The target is a TfoX/Sxy family protein from Alphaproteobacteria.

Target sequence: MSLQLARAQAEEIAERIAGLGPVAVTRFFSGAGLVLEGVQFAFVIAGSLYLKVDDETRPQFEAAGAAPFSYSGPKKQVVVTSYYETPASVLEEDDTLTAWAADAFGAARRTQAKKPKRARKPKAAKSS

Starting nanobody, numbered sequentially along the chain: EVQLVESGGGLVQAGGSLRLSCVASGIDISEIWMAWYRQPPGNERDWVATIDSSSTNYADSVKGRFTVSRDNAKNTLYLQMNSLEPEDTATYYCWDFLLDIWGQGTLVTVSS

Backbone model:
Amino acid sequence: MSLQLARAQAEEIAERIAGLGPVAVTRFFSGAGLVLEGVQFAFVIAGSLYLKVDDETRPQFEAAGAAPFSYSGPKKQVVVTSYYETPASVLEEDDTLTAWAADAFGAARRTQAKKPKRARKPKAAKSS
Amino acid sequence: EVQLVESGGGLVQAGGSLRLSCVASGIDISEIWMAWYRQPPGNERDWVATIDSSSTNYADSVKGRFTVSRDNAKNTLYLQMNSLEPEDTATYYCWDFLLDIWGQGTLVTVSS
């Protein structure tokens, strides 16, 4: 999938969830990241939107039948349990998508707060 | 404990080259997606390069001058930096997507 397509998809998502706040779109590997207040809470890769998940929010994704992001490594399949594919029913409605994106932002913030300060530095620094 | 430790930074004249290293412990880098970022003095942290399962990607400002690679036997990620410019002056960080772990950074200063 082209980086142009992934960025366009992420920008469309950012517009749909604008009620959450000023979501920025960044390059993220072969796709695009969605960032709010310097914290990445989602990304688009290969045409799918993945939302940040923690132990508090994971059950709702699993109940909806959503799978975590995964990719083929040289020795085994690598599963990234901190991001889940967005259920199709959630993608259908902007208000629902915005609510799940808010939960993803909350999960991203909680995850950052649990790390040692050395590991907490945000990917995008605040302006100084 | 998973740790990333960058090294290889220093003072270099414009037009010069440096190779940065990021040695990982506690995790096998052959299986993970990683990136290099940099933070110029007084500025925000910027993305530099990524390496995933099948490809590498570069910020426009470094494309053609910088190359990311791995040595799986040494569990080390490299950033080869050629044709350095004063604007490349920054602290360089490696980052691991799977665990969201950053290294401590290594300073590169490019003099005119």

Every structure and binding outcome here comes from computer models of the complex, not from measurement.

The first trial changes binder serine 30 to glutamate and isoleucine 32 to tyrosine, both in CDR1, and the modelled interaction gets stronger. Ser30 only grazes the target's Pro74 and Lys75, whereas Glu30 forms a salt bridge with Lys75. Ile32 just brushes target Tyr71, whereas Tyr32 hydrogen-bonds to Lys76 and rests against Val78. Binder Asn57 also gains a hydrogen bond to the backbone of target Phe29. Both new side chains seem suited to this lysine-rich loop, though we cannot divide the credit. This design becomes the parent sequence.

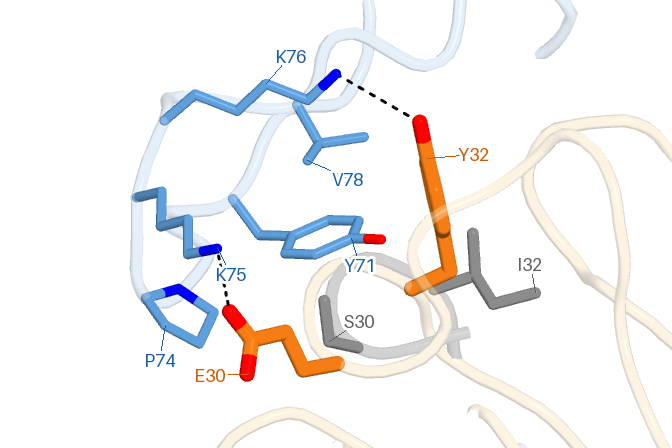
Serine 30 to glutamate and isoleucine 32 to tyrosine beside target Lys75, Lys76 and Val78, with old side chains gray, new ones orange and target residues blue. These views use one predicted model apiece and draw its polar contacts as dashes; some don't hold up in repeat predictions, and the text doesn't count them.

Trial two changes tryptophan 33 to leucine in CDR1 and alanine 59 to glutamine in CDR2. The pair is predicted to be strongly deleterious. In the parent sequence, Trp33 lies against target Phe29, Ile45, Phe69 and Tyr71, while Ala59 has no consistent contact. The mutant cannot be placed reliably on the target. Losing the broad tryptophan ring is the likelier cause, but this trial cannot prove it.

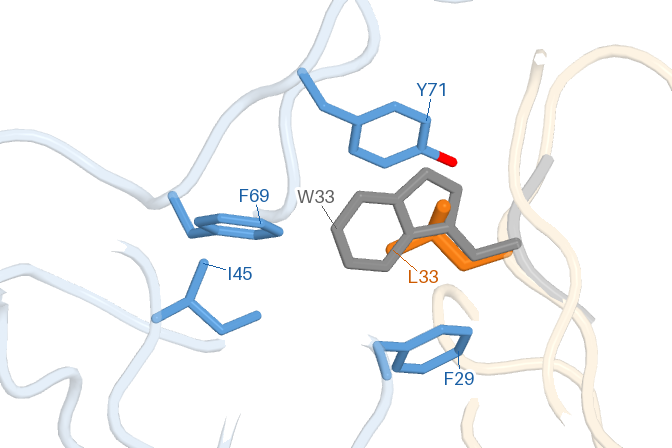
Tryptophan 33 to leucine, with target Phe29, Ile45, Phe69 and Tyr71.

Next we take glutamate 30 to serine and, in CDR2, asparagine 57 to tyrosine, and the modelled interaction gets weaker. The salt bridge to target Lys75 disappears. Tyr57 packs against target Leu3, Phe29 and Ser30, but gives up the asparagine's hydrogen bond to the Phe29 backbone. Apparently the added packing does not make up for the lost polar contacts.

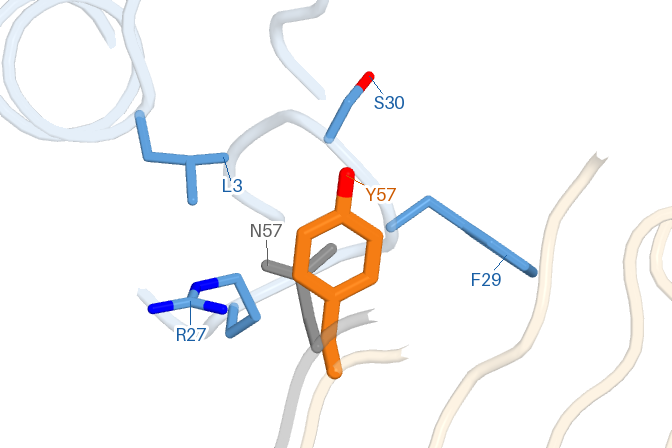
Asparagine 57 to tyrosine, with target Leu3, Arg27, Phe29 and Ser30.

In trial four, tryptophan 33 to tyrosine comes with aspartate 100 to serine in CDR3. Here the modelled interaction gets much weaker, and no dependable binding position emerges. Tyrosine is aromatic, but may cover the target's hydrophobic patch less well than tryptophan. Serine lacks the charge with which Asp100 pairs with target Lys115. Either loss could contribute.

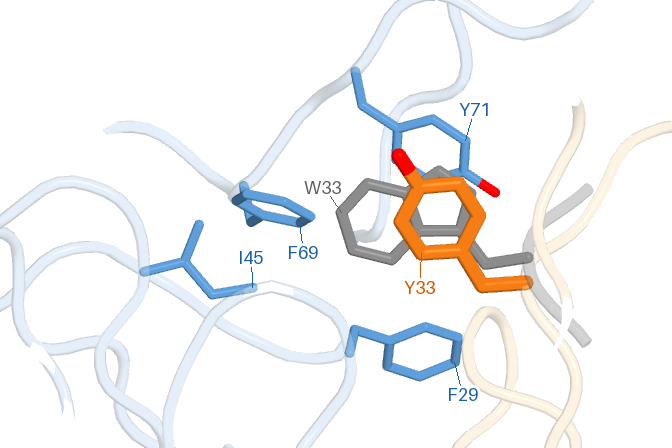
Tryptophan 33 to tyrosine, with target Phe29, Ile45, Phe69 and Tyr71.

Trial five makes a single mutation in CDR3, phenylalanine 97 to tyrosine, which is predicted to be deleterious. Phe97 nestles among target Phe28, Phe29, Phe43, Phe69, Val80 and Tyr83. Of these, Tyr97 keeps only Phe28, and instead meets target Gln40, hydrogen-bonding to its backbone. The nanobody shifts, and its Asn57 loses the bond to target Phe29. The likely lesson is that this greasy pocket cannot comfortably bury a hydroxyl.

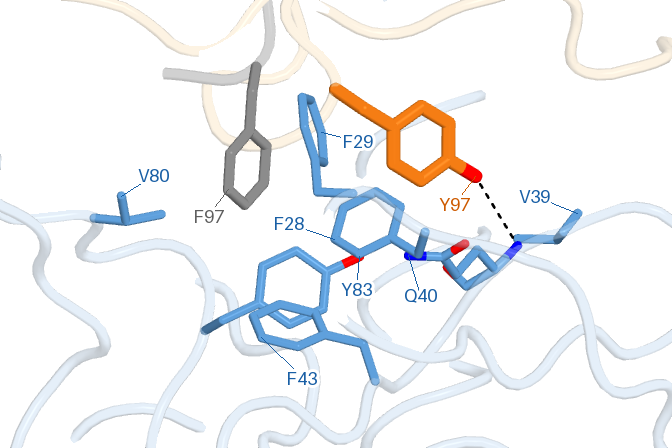
Phenylalanine 97 to tyrosine, with target Phe28, Phe29, Gln40, Phe43, Val80 and Tyr83.

With glutamate 30 to serine and glutamate 31 to aspartate, trial six sees the modelled interaction get weaker. Asp31 does much of what Glu31 does: its backbone bonds to target Tyr71, and it packs on Lys75 and Lys76. It also keeps the hydrogen bond to the Lys75 backbone and adds one to that of Lys76. Suspicion therefore falls on binder Ser30, which cannot form the salt bridge with Lys75.

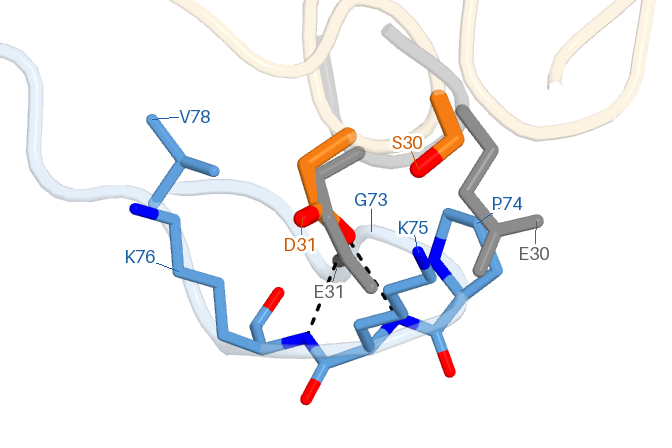
Glutamate 30 to serine and glutamate 31 to aspartate, with target Pro74, Lys75 and Lys76.

Trial seven, tyrosine 58 to histidine in CDR2, is predicted to be neutral. Tyr58 hardly reaches target Arg27, while His58 hydrogen-bonds to it through the binder's backbone. That bond needs no particular side chain, which may be why the swap matters so little. We keep the parent sequence.

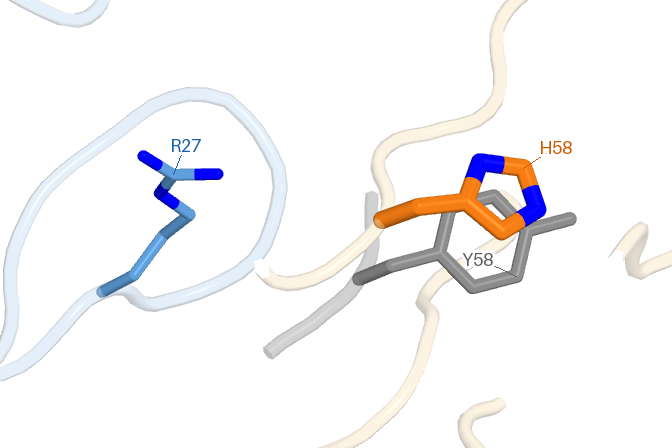
Tyrosine 58 to histidine, with target Arg27.

Now we change serine 53 to glutamine in CDR2 and isoleucine 101 to glutamate in CDR3, and the modelled interaction gets weaker. Ser53 hydrogen-bonds to the backbone of target Ser72, but the longer Gln53 only skims Tyr71 and Ser72. Binder position 101 has no lasting contact with either side chain. The lost bond is the visible explanation, although an indirect effect of Glu101 remains possible.

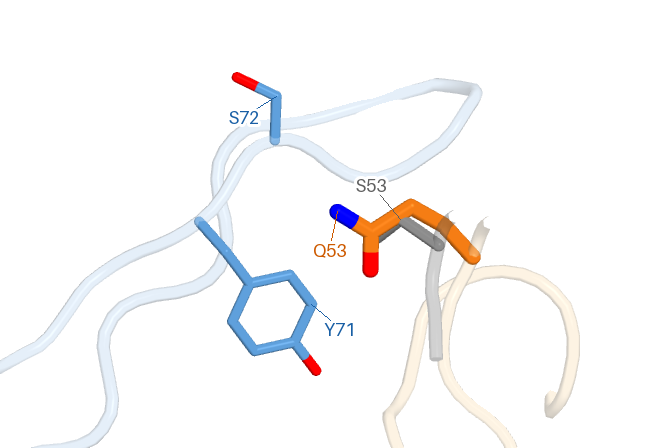
Serine 53 to glutamine, with target Tyr71 and Ser72.

Trial nine combines serine 55 to tyrosine, in CDR2, with phenylalanine 97 to tyrosine. The combination is predicted to be severely deleterious, and the model finds no convincing arrangement of the complex. We have seen Tyr97 disturb the pocket contacts on its own. Ser55 has no regular partner on the target, so the contacts do not explain why this pair fares worse still.

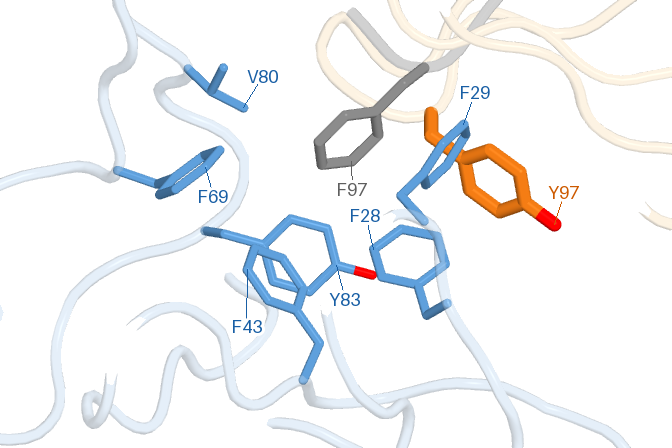
Phenylalanine 97 to tyrosine, with target Phe28, Phe29, Phe43, Phe69, Val80 and Tyr83.

In trial ten, aspartate 28 to leucine in CDR1 accompanies serine 55 to isoleucine, and the modelled interaction gets weaker. Binder Asp28 forms a salt bridge with target Lys75, while neither Leu28 nor Ile55 makes a stable contact. Binder Glu31 also loses its hydrogen bond to the Lys75 backbone. This again suggests that the lysine loop favors acidic neighbors.

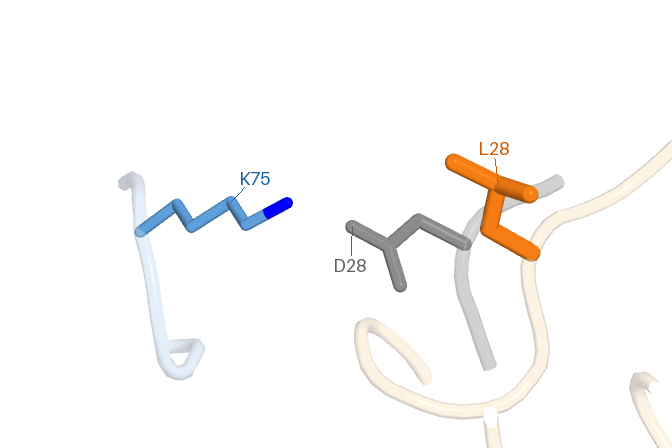
Aspartate 28 to leucine, with target Lys75.

Trial eleven pairs phenylalanine 97 to tyrosine with leucine 98 to asparagine, and the modelled interaction gets far weaker. In the parent sequence, Phe97 fills the aromatic pocket and Leu98 leans on target Val78 and Val80. The mutant has no trustworthy placement. Both mutations bring polar groups to a nonpolar surface, a plausible problem, though we cannot isolate the asparagine's share.

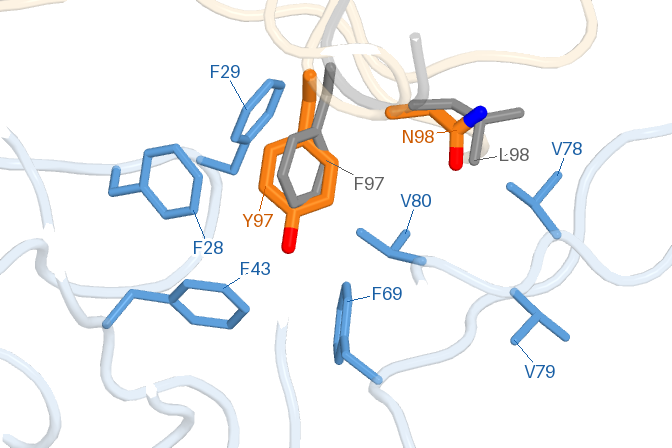
Phenylalanine 97 to tyrosine and leucine 98 to asparagine, with target Phe28, Phe29, Phe43, Phe69, Val78 and Val80.

Trial twelve changes glutamate 30 to serine and glutamate 31 to methionine, which together are predicted to be deleterious. Met31 packs along target Gly73, Pro74 and Lys76, but the salt bridge and backbone hydrogen bond to Lys75 are gone. Binder Tyr32 loses its bond to Lys76, and binder Lys63 comes close to the similarly charged target Arg27. Removing negative charge probably loosens the hold of CDR1 on the loop.

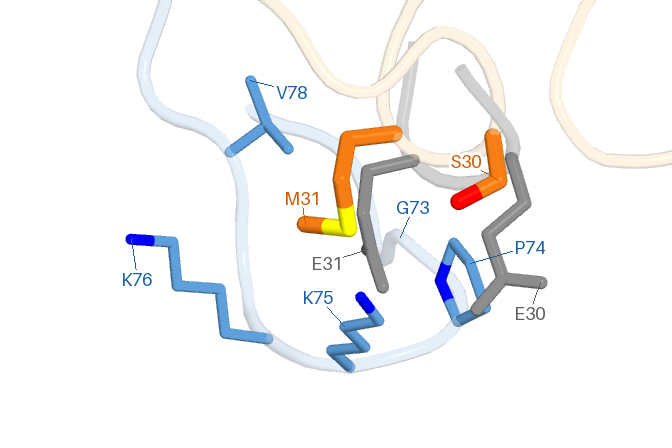
Glutamate 30 to serine and glutamate 31 to methionine, with target Gly73, Pro74, Lys75 and Lys76.

Trial thirteen changes threonine 50 to tyrosine in CDR2, and this is predicted to be beneficial. Thr50 touches only target Phe29. Tyr50 extends across Arg27, Phe28 and Phe29 and hydrogen-bonds to the Arg27 backbone, while binder Asn57 gains a bond to Arg27 too. Tyrosine seems to fit because this strand offers both a surface for the ring and a partner for the hydroxyl. We carry Tyr50 into the parent sequence.

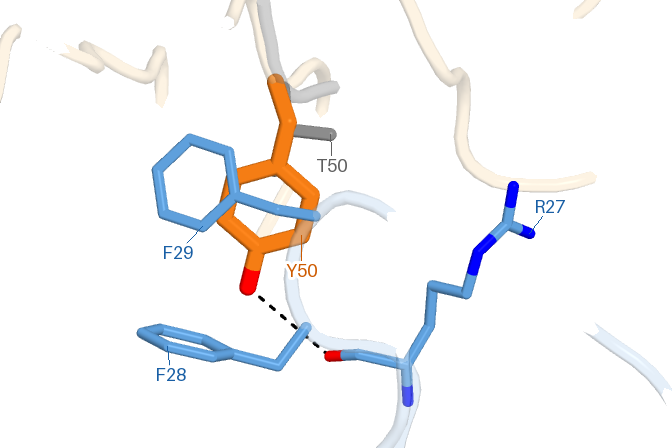
Threonine 50 to tyrosine, with target Arg27, Phe28 and Phe29.

Staying in CDR2, we take aspartate 52 to leucine and serine 53 to glycine, and the modelled interaction gets much weaker. Asp52 lightly touches target Phe29 and Ser30, whereas Leu52 packs on Tyr71. Gly53 loses the serine's hydrogen bond to target Ser72. The nanobody moves: its Tyr50 lets go of target Arg27, its Lys63 approaches that like charge, and its Glu31 loses the backbone bond to Tyr71. A new hydrophobic contact and a more flexible loop may be drawing it out of register.

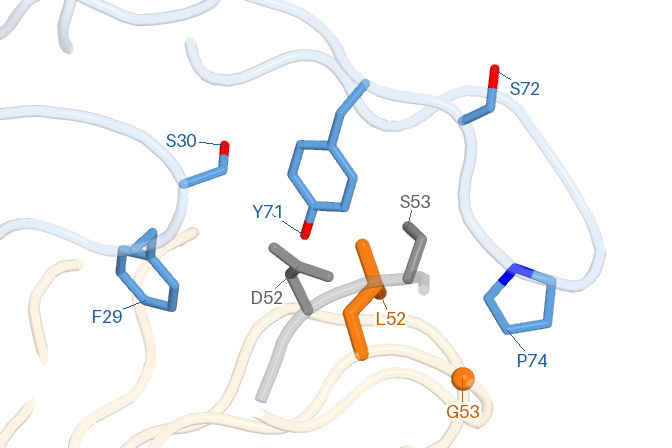
Aspartate 52 to leucine and serine 53 to glycine, with target Phe29, Ser30, Tyr71, Ser72 and Pro74.

Trial fifteen takes aspartate 52 to glutamate and leucine 98 to alanine, and the modelled interaction gets much stronger. One carbon longer than aspartate, Glu52 packs on target Phe29 and hydrogen-bonds to both the backbone and side chain of target Ser30. Ala98 retains only glancing contact with target Val78, Val80 and their neighbors. In CDR1, Glu31 loses its backbone bond to target Tyr71 but gains packing on Gly73, and Tyr32 settles against Lys76. The glutamate's reach is an appealing explanation, but the smaller alanine may also let the loops seat better. Both mutations join the parent sequence.

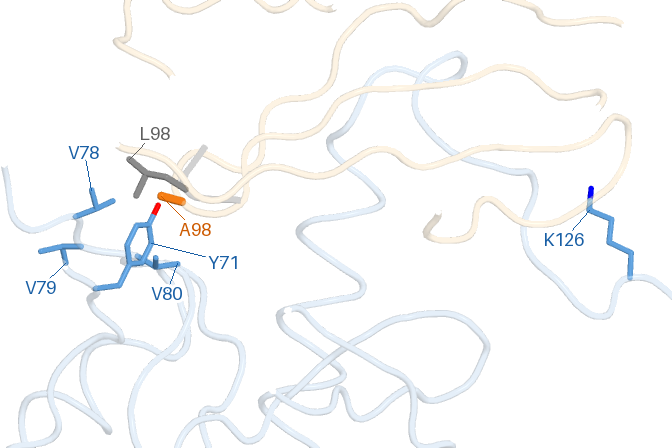
Leucine 98 to alanine, with target Tyr71, Val78, Val79 and Val80.

In trial sixteen, tryptophan 33 to aspartate together with tyrosine 50 to methionine is predicted to be deleterious. Asp33 keeps contact with target Phe29 and Tyr71, but no longer reaches Ile45 or Phe69. Met50 packs on target Phe28 and Phe29 but loses Arg27, and binder Glu52 loses its bond to the side chain of target Ser30. The complex still forms in the model, so Trp33 is not indispensable in this background, but giving up both rings appears costly.

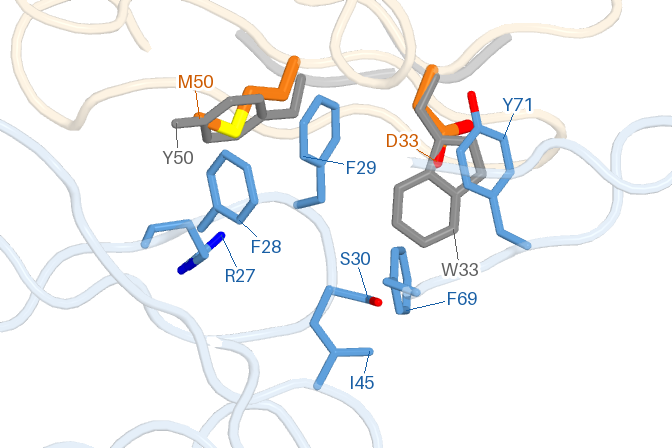
Tryptophan 33 to aspartate and tyrosine 50 to methionine, with target Arg27, Phe28, Phe29, Ile45, Phe69 and Tyr71.

Trial seventeen changes tyrosine 50 to threonine alone, and the modelled interaction gets weaker. Contact shrinks to target Phe29, and binder Glu52 again loses its bond to the target's Ser30 side chain. Tyr50 thus still contributes in this parent sequence, perhaps partly by steadying Glu52.

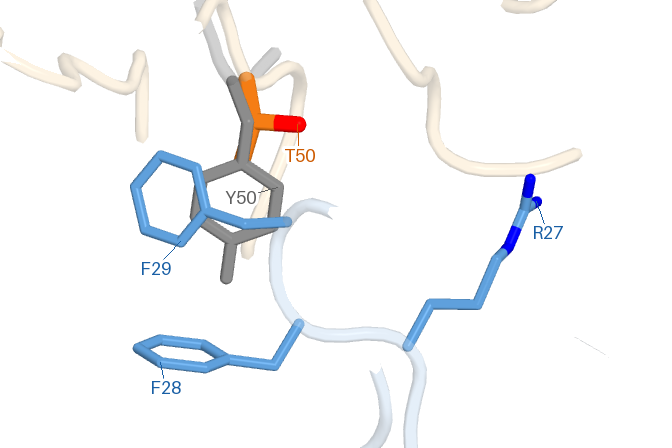
Tyrosine 50 to threonine, with target Arg27, Phe28 and Phe29.

The best design overall comes from trial fifteen and carries Glu30, Tyr32, Tyr50, Glu52 and Ala98. Its interface is modelled with confidence, and its predicted interaction is much stronger than that of the starting nanobody.

Final sequence: EVQLVESGGGLVQAGGSLRLSCVASGIDIEEYWMAWYRQPPGNERDWVAYIESSSTNYADSVKGRFTVSRDNAKNTLYLQMNSLEPEDTATYYCWDFALDIWGQGTLVTVSS

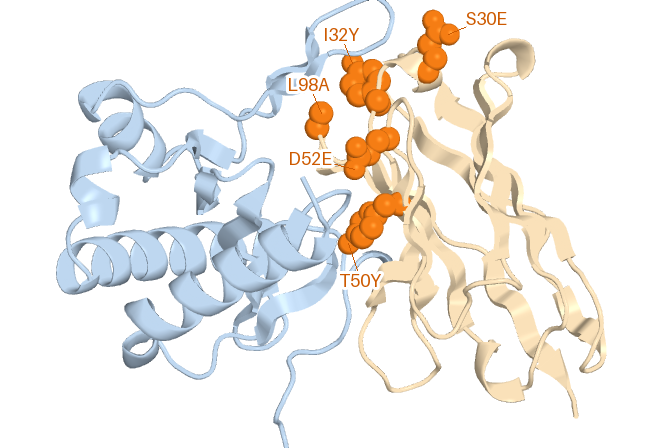
The final complex, with the target pale blue, the binder pale orange and side chains that differ from the start as orange spheres.

So what does this target want? The predictions favor an aromatic core, with binder Trp33, Trp95 and Phe97 covering the hydrophobic surface around target Phe28, Phe29 and Phe69. Along target Arg27 to Ser30, they favor side chains that both pack and hydrogen-bond: the binder's Tyr50, Glu52 and Asn57, alongside packing from framework Trp47. Facing target Lys75 and Lys76, they favor an acidic CDR1, with Glu30 and Glu31 next to Tyr32, while binder Asp100 pairs with target Lys115. A small alanine is enough at binder position 98.

The predictions argue against adding a hydroxyl at binder position 97, shrinking Trp33 or Tyr50, replacing Ser53, or stripping acidic residues from CDR1. The evidence is clearest at positions 50 and 97, where single mutations isolate the effect, and the rest is inferred from paired mutations and modelled contacts.